A binder for this site has to cover exposed hydrophobic side chains while fitting between the long, positively charged lysines and arginines around them. The target is a bacterial plasmid stabilization protein, or possibly one domain of it, and the site is formed by helices and a stretch of strand. The binder is a 122-residue nanobody. None of these designs has been made or assayed: all structures and binding outcomes are computed.

Target sequence: MKIIISPRAEKELKKITKIDQIAIARKIRLIKESPVILNEEKLSGYKNIYRVRIGEYRIVYRRTVKEIYIVLIGHRKDIYRLVDQFFR

Starting nanobody: EVQLQASGGGFVQPGGSLRLSCAASGSLDDFLFLGWFRQAPGKEREFVSAILLFVKGLSYYADSVKGRFTISRDNSKNTVYLQMNSLRAEDTATYYCAPDYGGYDGGEYDYWGQGTQVTVSS

The two are predicted to dock like this:
């Protein structure tokens, strides 16, 4: 299963502290390796789009049998705005 | 199953340089994170450096090696390097690579292999 990161998510990840970057990467590994993700929430109104929490951050991703596409990474207080802007 | 092999160690004088290689038996795409660790005799294994493989330009260093060591990957996706410059006697250790997320005590990886010896002495 391939991991792809969107340009927007990559840009946001690079702004985050190095400690939190590592924590986020560990969460992405769990998403890749686990058939069941704790606290995974399907985003209403979007096909195969999910959100998970890691500390104060949220990871929004699309999951298929072939890949995990990291759509957005953001702070919990910003993620609704980012989702609204990205999927508009 | 993809396995990792560390190599490139050797004997070098203080102030010298070495480049270590971590070669995967398959694609590095099977790893999200690759780290270098070291262990001197009688000491705990410690974190040295790490690189995120699914983004460009994100790397991490222990304070003791910042500015002297550089982690990188080649364009082939199969090898990660650790360029070690300005080597000191305290850098003497067996160096290991592992798919670890920077655990302070060696993390969750159970198969460290033999590593590659780096000896810095006059």
């Amino acid at each position: 299963m391939k991991i792809i990161i969107s340009p927007r998510a990559e840009k946001e990840l690079k702004k985050i502290t190095k400690i939190d970057q590592i924590a986020i990467a560990r969460k992405i590994r769990l998403i890749k390796e686990s058939p069941v993700i704790l606290n995974e929430e399907k985003l209403s109104g979007y096909k195969n789009i999910y959100r998970v929490r890691i500390g104060e951050y949220r990871i929004v991703y699309r999951r298929t049998v072939k890949e995990i596409y990291i759509v957005l990474i953001g702070h919990r207080k910003d993620i609704y705005r980012l989702v609204d802007q990205f999927f508009r | 199953e993809v396995q990792l092999q560390a190599s490139g160690g050797g004997f070098v004088q203080p102030g010298g340089s070495l480049r270590l290689s971590c070669a995967a038996s398959g694609s590095l795409d099977d790893f999200l994170f690759l780290g270098w660790f070291r262990q001197a005799p009688g000491k705990e294994r410690e974190f040295v450096s790490a690189i995120l493989l699914f983004v460009k330009g994100l790397s991490y260093y222990a304070d003791s090696v910042k500015g002297r060591f550089t982690i990188s990957r080649d364009n082939s996706k199969n090898t990660v390097y650790l360029q070690m410059n300005s080597l000191r006697a305290e850098d003497t250790a067996t160096y290991y690579c592992a798919p670890d997320y920077g655990g302070y005590d060696g993390g969750e990886y159970d198969y460290w292999g033999q590593g590659t010896q780096v000896t810095v002495s006059s």

Residues are numbered sequentially along each chain, not by an antibody scheme. At the start, binder L32 in CDR1 rests against target I3, I28 and R29. In CDR2, binder F54 lies among target I3, I5, L13, A25 and I28, and binder L58 covers target L13, K14 and Q21. From CDR3, binder Y101 meets target A25 and R26. Each round mutates the baseline, meaning the best nanobody so far, and is judged against it.

Introduced together in round 1, D30T, V55A and L58D are a large setback for predicted binding. In the baseline, binder D30 only grazes target K32, but binder V55 sits on target I5 and binder L58 on target L13, K14 and Q21. The variant cannot be placed reliably, so its contacts are unknown. Trimming one nonpolar side chain and making another charged plausibly spoils the CDR2 packing, though the mutations cannot be judged separately.

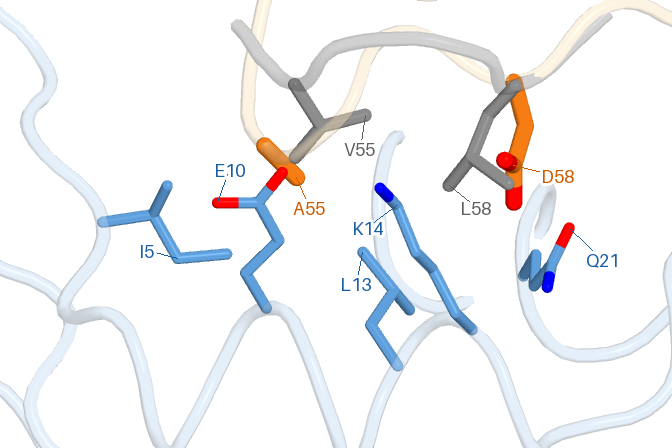
L58D and V55A laid onto the baseline pose, with old side chains in gray, new ones in orange, and target I5, E10, L13, K14 and Q21 in blue. Each close-up shows one of several predicted models, with close polar atoms joined by dashes; some don't hold up in repeat predictions, and the text doesn't count them.

With L32D in round 2, the nanobody is predicted to rank below the baseline as a binder. The leucine lies against target I3, I28 and R29, whereas the aspartate variant finds no dependable binding position. An acid near an arginine can look attractive, but the likely cost here is taking a water-loving carboxylate into a spot lined by isoleucines. The leucine stays.

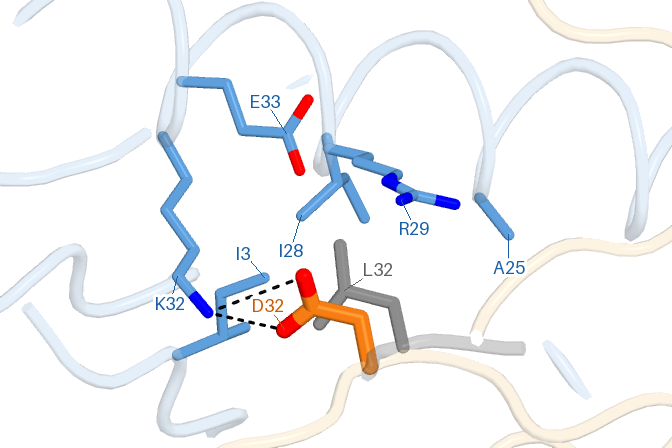
L32D with target I3, A25, I28, R29, K32 and E33.

All told, the round 3 variant, carrying L52S, P99A and Y101E, is modelled to bind far more weakly. Binder L52 normally contacts target A25, binder Y101 contacts target A25 and R26, and binder P99 has no lasting partner. No trustworthy complex emerges. Lost nonpolar cover over the helix is one possible cause, and a looser CDR3 without its proline is another.

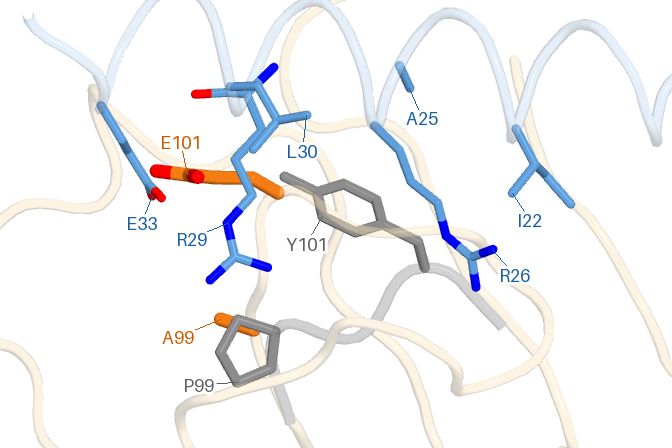
Y101E and P99A laid onto the baseline pose, near target I22, A25, R26 and R29.

If you make L32F, L52T and Y101K, as round 4 does, predicted binding drops sharply. These mutations enlarge the side chain facing target I3, I28 and R29, shorten the one on target A25, and replace the ring on target A25 and R26 with a charged chain. Without a reliable model of the complex, the blame cannot be divided. The starting design remains the baseline.

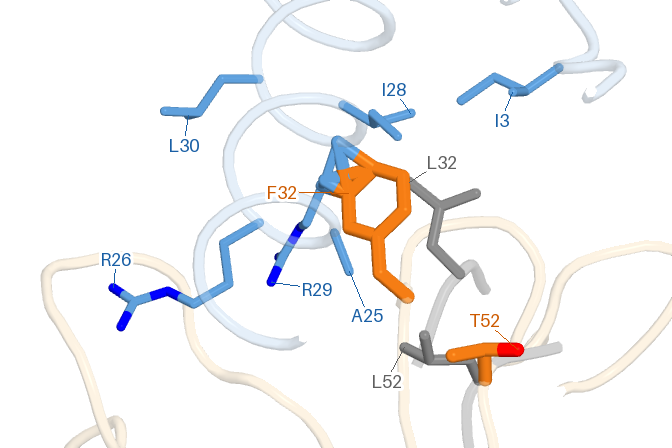
L32F and L52T with target I3, A25, I28 and R29.

Once D30S, K56H, S59Y and G103F are in place in round 5, the nanobody is expected to bind more tightly. Binder S30 makes a backbone hydrogen bond to target K32, which the aspartate only brushed. Binder H56 keeps the backbone bond to target K14 and adds one to target E10. Binder F103 packs against target I22, where glycine merely skimmed target R26, while binder Y59 loses the serine's backbone bond to target K18. The gains apparently outweigh that loss, and all four mutations enter the baseline with shared credit.

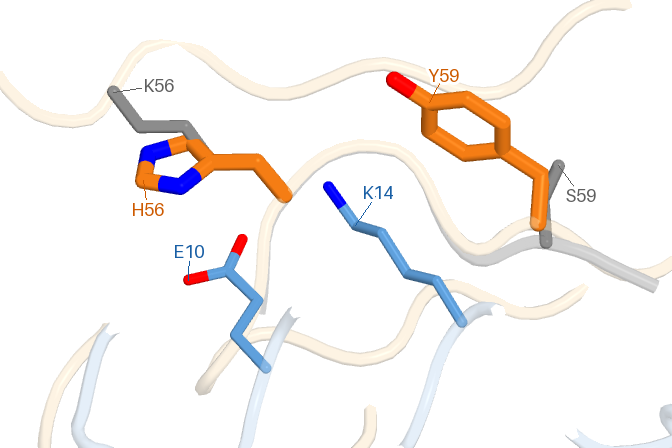
K56H and S59Y with target E10 and K14.

Round 6 builds L32Y, L52I and Y101F onto this new baseline, giving the weaker binder by prediction. Binder Y32 gives up target I28, reaches target K32 and E33, and hydrogen-bonds to that lysine. Binder I52, like the leucine in this baseline, touches the target only lightly, and binder F101 settles on target I22. Elsewhere, binder S30 loses its bond to target K32, binder F54 leaves target L13, and binder F103 leaves target I22. The new contacts seem to come at the expense of existing ones, and the set is dropped.

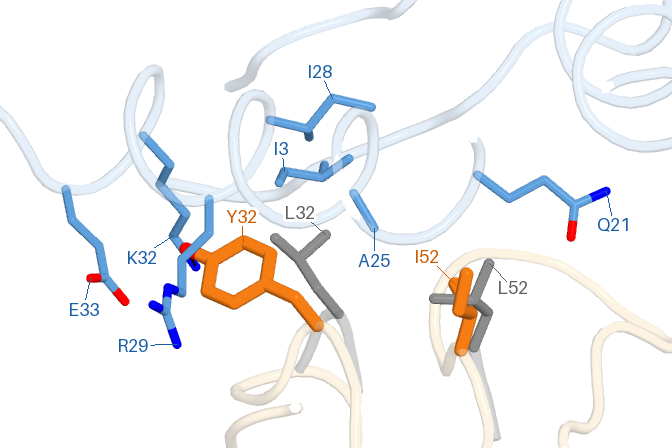
L32Y and L52I with target I3, Q21, A25, I28, R29, K32 and E33.

Introduced in round 7, F33A, D100W and G106P are a predicted improvement for binding. Binder A33 gives up the contact that phenylalanine has with target A25 in the baseline. Binder W100 packs against target I22, whereas the aspartate hardly reached target R29, and binder position 106 has no steady contact before or after. Binder F103 comes off target I22 as binder Y101 closes onto target R29. The broad indole may cover the isoleucine better, and proline may stiffen the loop, but neither effect is isolated. All three mutations carry forward.

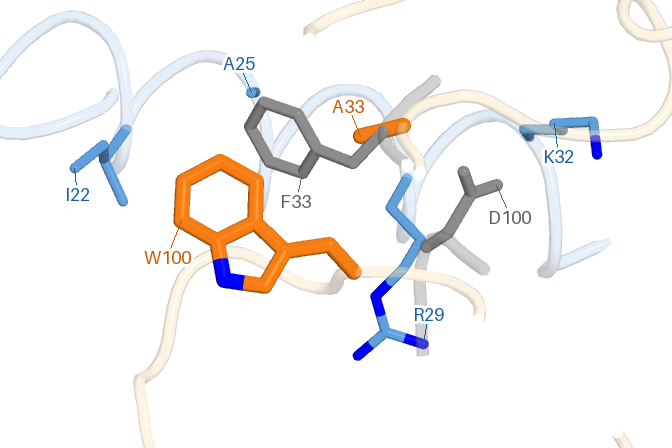
D100W and F33A with target I22, A25, R29 and K32.

With F54D, L58A and Y101W in round 8, the computed binding ranks far below that of the baseline. Binder F54 normally fills the patch of target I3, I5, L13, A25 and I28, binder L58 extends that cover to target K14 and Q21, and binder Y101 leans on target R29. The variant has no convincing bound arrangement. Putting a charge in the hydrophobic patch while shrinking the nearby leucine is a likely cause, although the tryptophan may contribute.

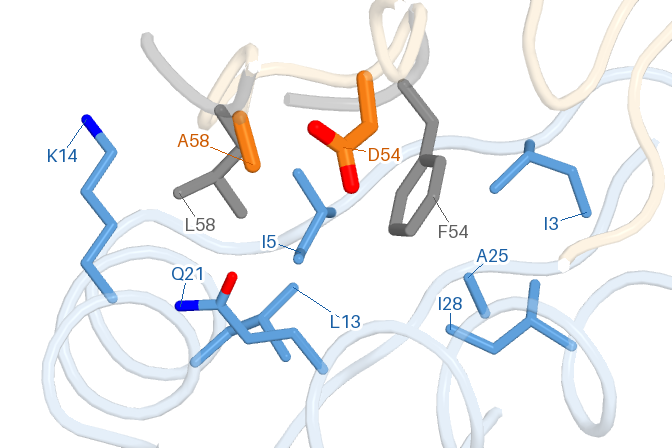
F54D and L58A laid onto the baseline pose, with target I3, I5, L13, K14, Q21, A25 and I28.

Overall, the Y101K variant of round 9 is predicted to bind more strongly. Binder K101 packs against target R29 as the tyrosine did, although this brings two positive charges close, and neighbouring binder G102 gains a backbone hydrogen bond to target R26. Perhaps the flexible lysine lets the loop settle enough to repay the repulsion. Y101K joins the baseline. It was also part of round 4, on an earlier design, which shows why a losing combination does not condemn each of its members.

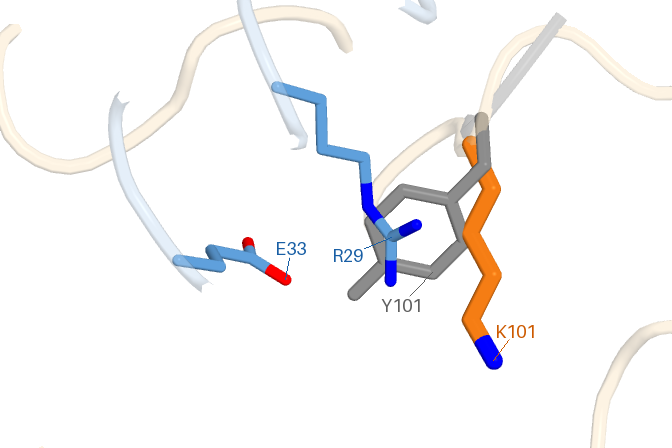
Y101K with target R29 and E33.

If you make L58I, as in round 10, predicted binding stays about where it is. Isoleucine meets target L13, K14 and Q21 just as leucine does, suggesting that this spot accepts either branching pattern in a nonpolar side chain of that size. The baseline keeps L58.

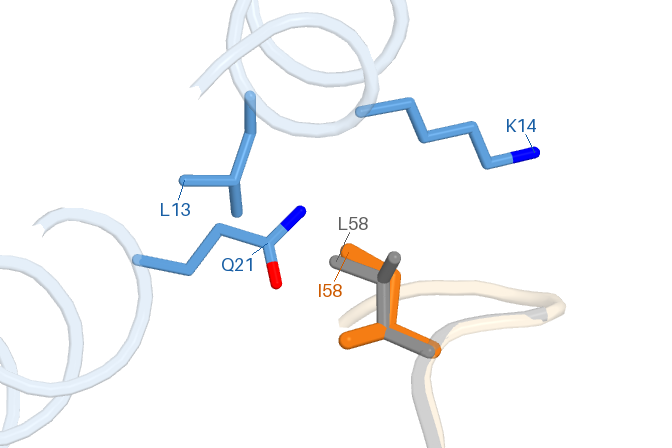
L58I with target L13, K14 and Q21.

Once D29E is made in round 11, the nanobody is expected to bind much as before. Either acid only brushes target K2. The extra methylene produces no steady salt bridge, so this CDR1 position appears peripheral, and the mutation is not kept.

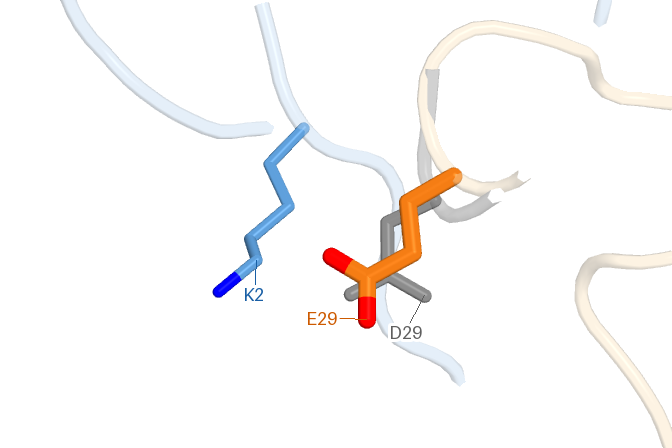
D29E with target K2.

Built from the baseline in round 12, the Y59T variant is computed to be neither clearly stronger nor weaker. In the current baseline, binder Y59 has recovered the backbone hydrogen bond to target K18, and threonine makes it too. A main-chain interaction need not depend much on the side chain, which probably explains the tie. The tyrosine remains.

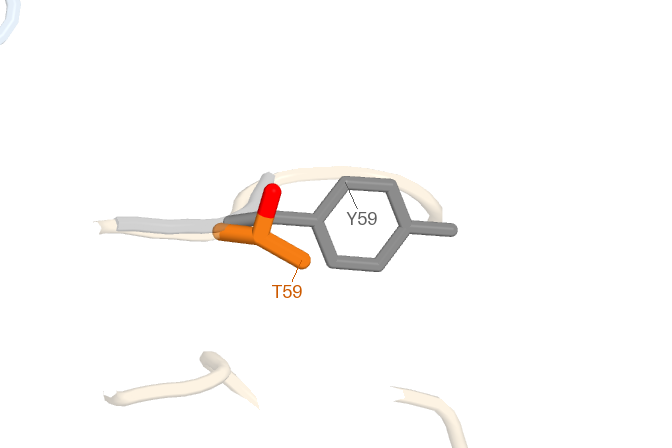
Y59T, with no target residue near enough to be drawn.

Introduced in round 13, W100D, K101F and P106G are a major setback for modelled binding. Binder D100 loses the tryptophan's hold on target I22 and lies against target R29, close to the like charge of target E33. Binder F101 has no steady contact, binder G102 loses its bond to target R26, and binder position 106 still has no partner. Much of the CDR3 interface thus comes undone. That fits the gains of rounds 7 and 9 without showing which mutation matters most, and none is kept.

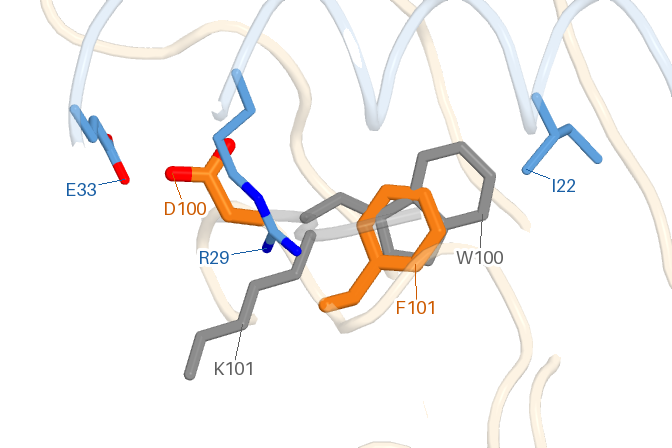
W100D and K101F with target I22, R29 and E33.

With H56E in round 14, the nanobody falls below the baseline in predicted binding. The backbone hydrogen bond to target K14 survives, but the one to target E10 disappears. Repulsion between the two glutamates may push this part of the loop away, so a side chain can matter even where the backbone makes the contact. The histidine is retained.

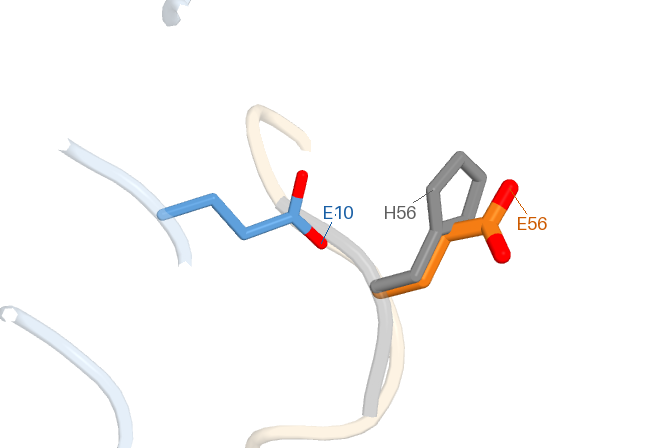
H56E with target E10.

All told, the H56N variant of round 15 is predicted to bind about as well as the baseline. Asparagine preserves the backbone bonds to target E10 and K14. Read alongside round 14, this suggests that the histidine ring is dispensable and that a neutral polar side chain serves here. The baseline is unchanged.

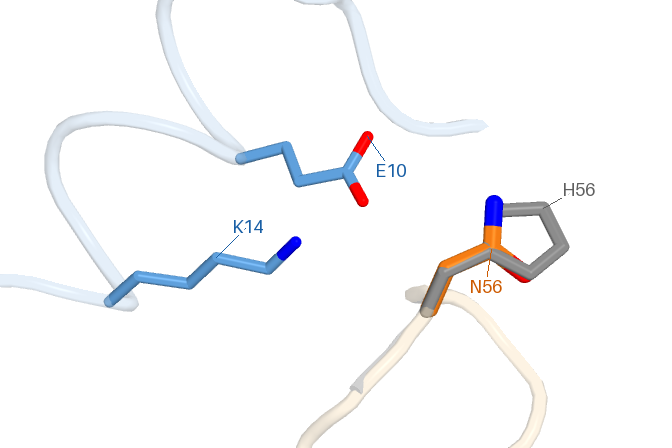
H56N with target E10 and K14.

If you make D29N, S30M, L58F and K101R together in round 16, predicted binding goes down. The mutated positions change little: binder N29 loses a faint contact with target K2, while binder M30, F58 and R101 keep their predecessors' partners. However, the unmutated binder H56 loses its backbone bonds to target E10 and K14. The bulkier ring two residues away could be displacing it, though this set does not isolate that effect. The variant is set aside.

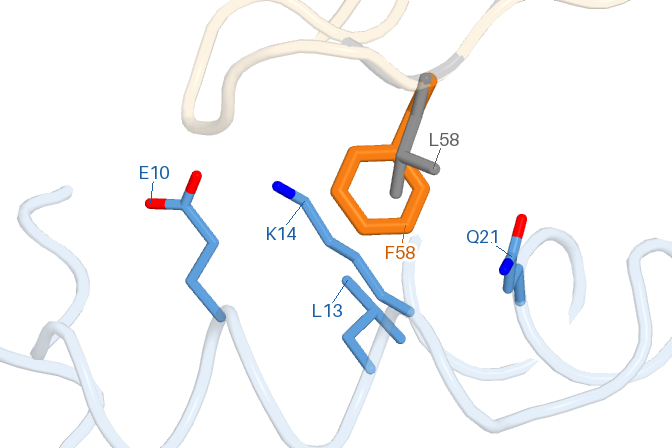
L58F with target E10, L13, K14 and Q21.

Once F103L is made in round 17, the nanobody is expected to bind more loosely. Binder F103 by now rests on target R26, and leucine does the same, but the backbone bond from binder G102 to that arginine is lost. A flat aromatic ring may hold the arginine or the loop in position better than a branched side chain can. The phenylalanine stays.

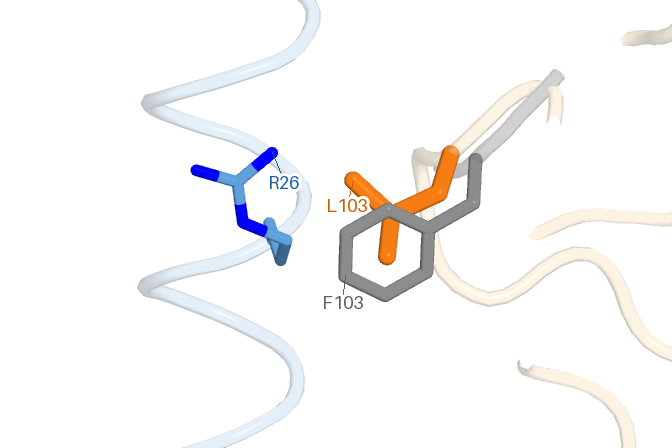
F103L with target R26.

Round 18 builds D29E, L52T, F54M and V55L onto the baseline, and the result is predicted to be much the weaker binder. In the baseline, binder L52 contacts target A25, binder V55 contacts target I5 and E10, and binder F54 fills the hydrophobic patch. The variant yields no reliable complex to compare. Because D29E alone was neutral, suspicion falls on the three CDR2 mutations. Methionine and leucine are still nonpolar, so shape may matter as well as hydrophobicity, though the polar threonine could also be responsible.

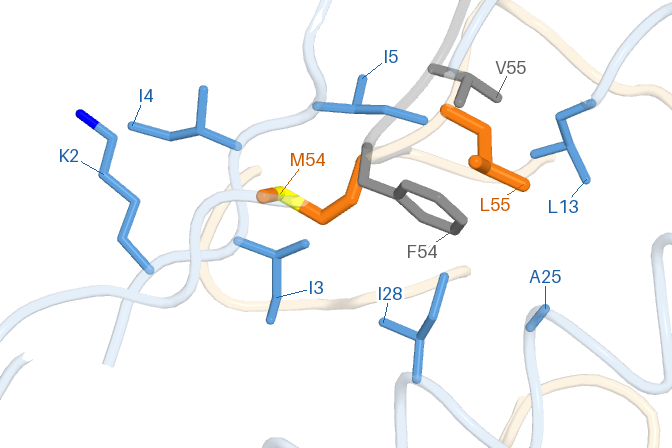
F54M and V55L laid onto the baseline pose, with target I3, I5, L13, A25 and I28.

The best design overall is the baseline reached in round 9, carrying D30S, F33A, K56H, S59Y, D100W, Y101K, G103F and G106P. It is predicted to bind far better than the starting nanobody, and its interface is modelled with confidence.

Final nanobody: EVQLQASGGGFVQPGGSLRLSCAASGSLDSFLALGWFRQAPGKEREFVSAILLFVHGLYYYADSVKGRFTISRDNSKNTVYLQMNSLRAEDTATYYCAPWKGFYDPGEYDYWGQGTQVTVSS

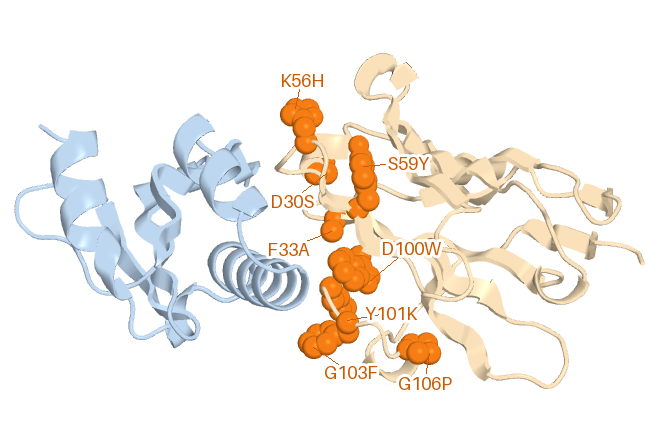
The final complex, with the target in pale blue, the binder in pale orange, and side chains that differ from the start as orange spheres.

For this target, the predictions favor a hydrophobic core of binder L32, L52, F54, V55 and L58 over target I3, I5, L13, A25 and I28. The phenylalanine sits at its centre, and binder position 58 accepts leucine or isoleucine. Every other variant that alters this core fares worse, although only L32D ties the loss to a single mutation. Beside the core, the favored design covers target I22 with the aromatic binder residues Y60, W100 and Y104. Lysine is preferred to tyrosine at binder position 101, against target R29, and phenylalanine to leucine at binder position 103, against target R26.

Around the rim, the predictions favor backbone hydrogen bonds: binder S30 to target K32, binder position 56 to target E10 and K14, binder position 59 to target K18, and binder G102 to target R26. Histidine or asparagine suits position 56, and tyrosine or threonine suits position 59. The changes to avoid are those that shrink, enlarge or charge the core, or that disturb neighbouring backbone bonds. Despite the site's many lysines and arginines, no variant that adds an acid improves predicted binding, and the favored design meets those residues with packing and backbone hydrogen bonds.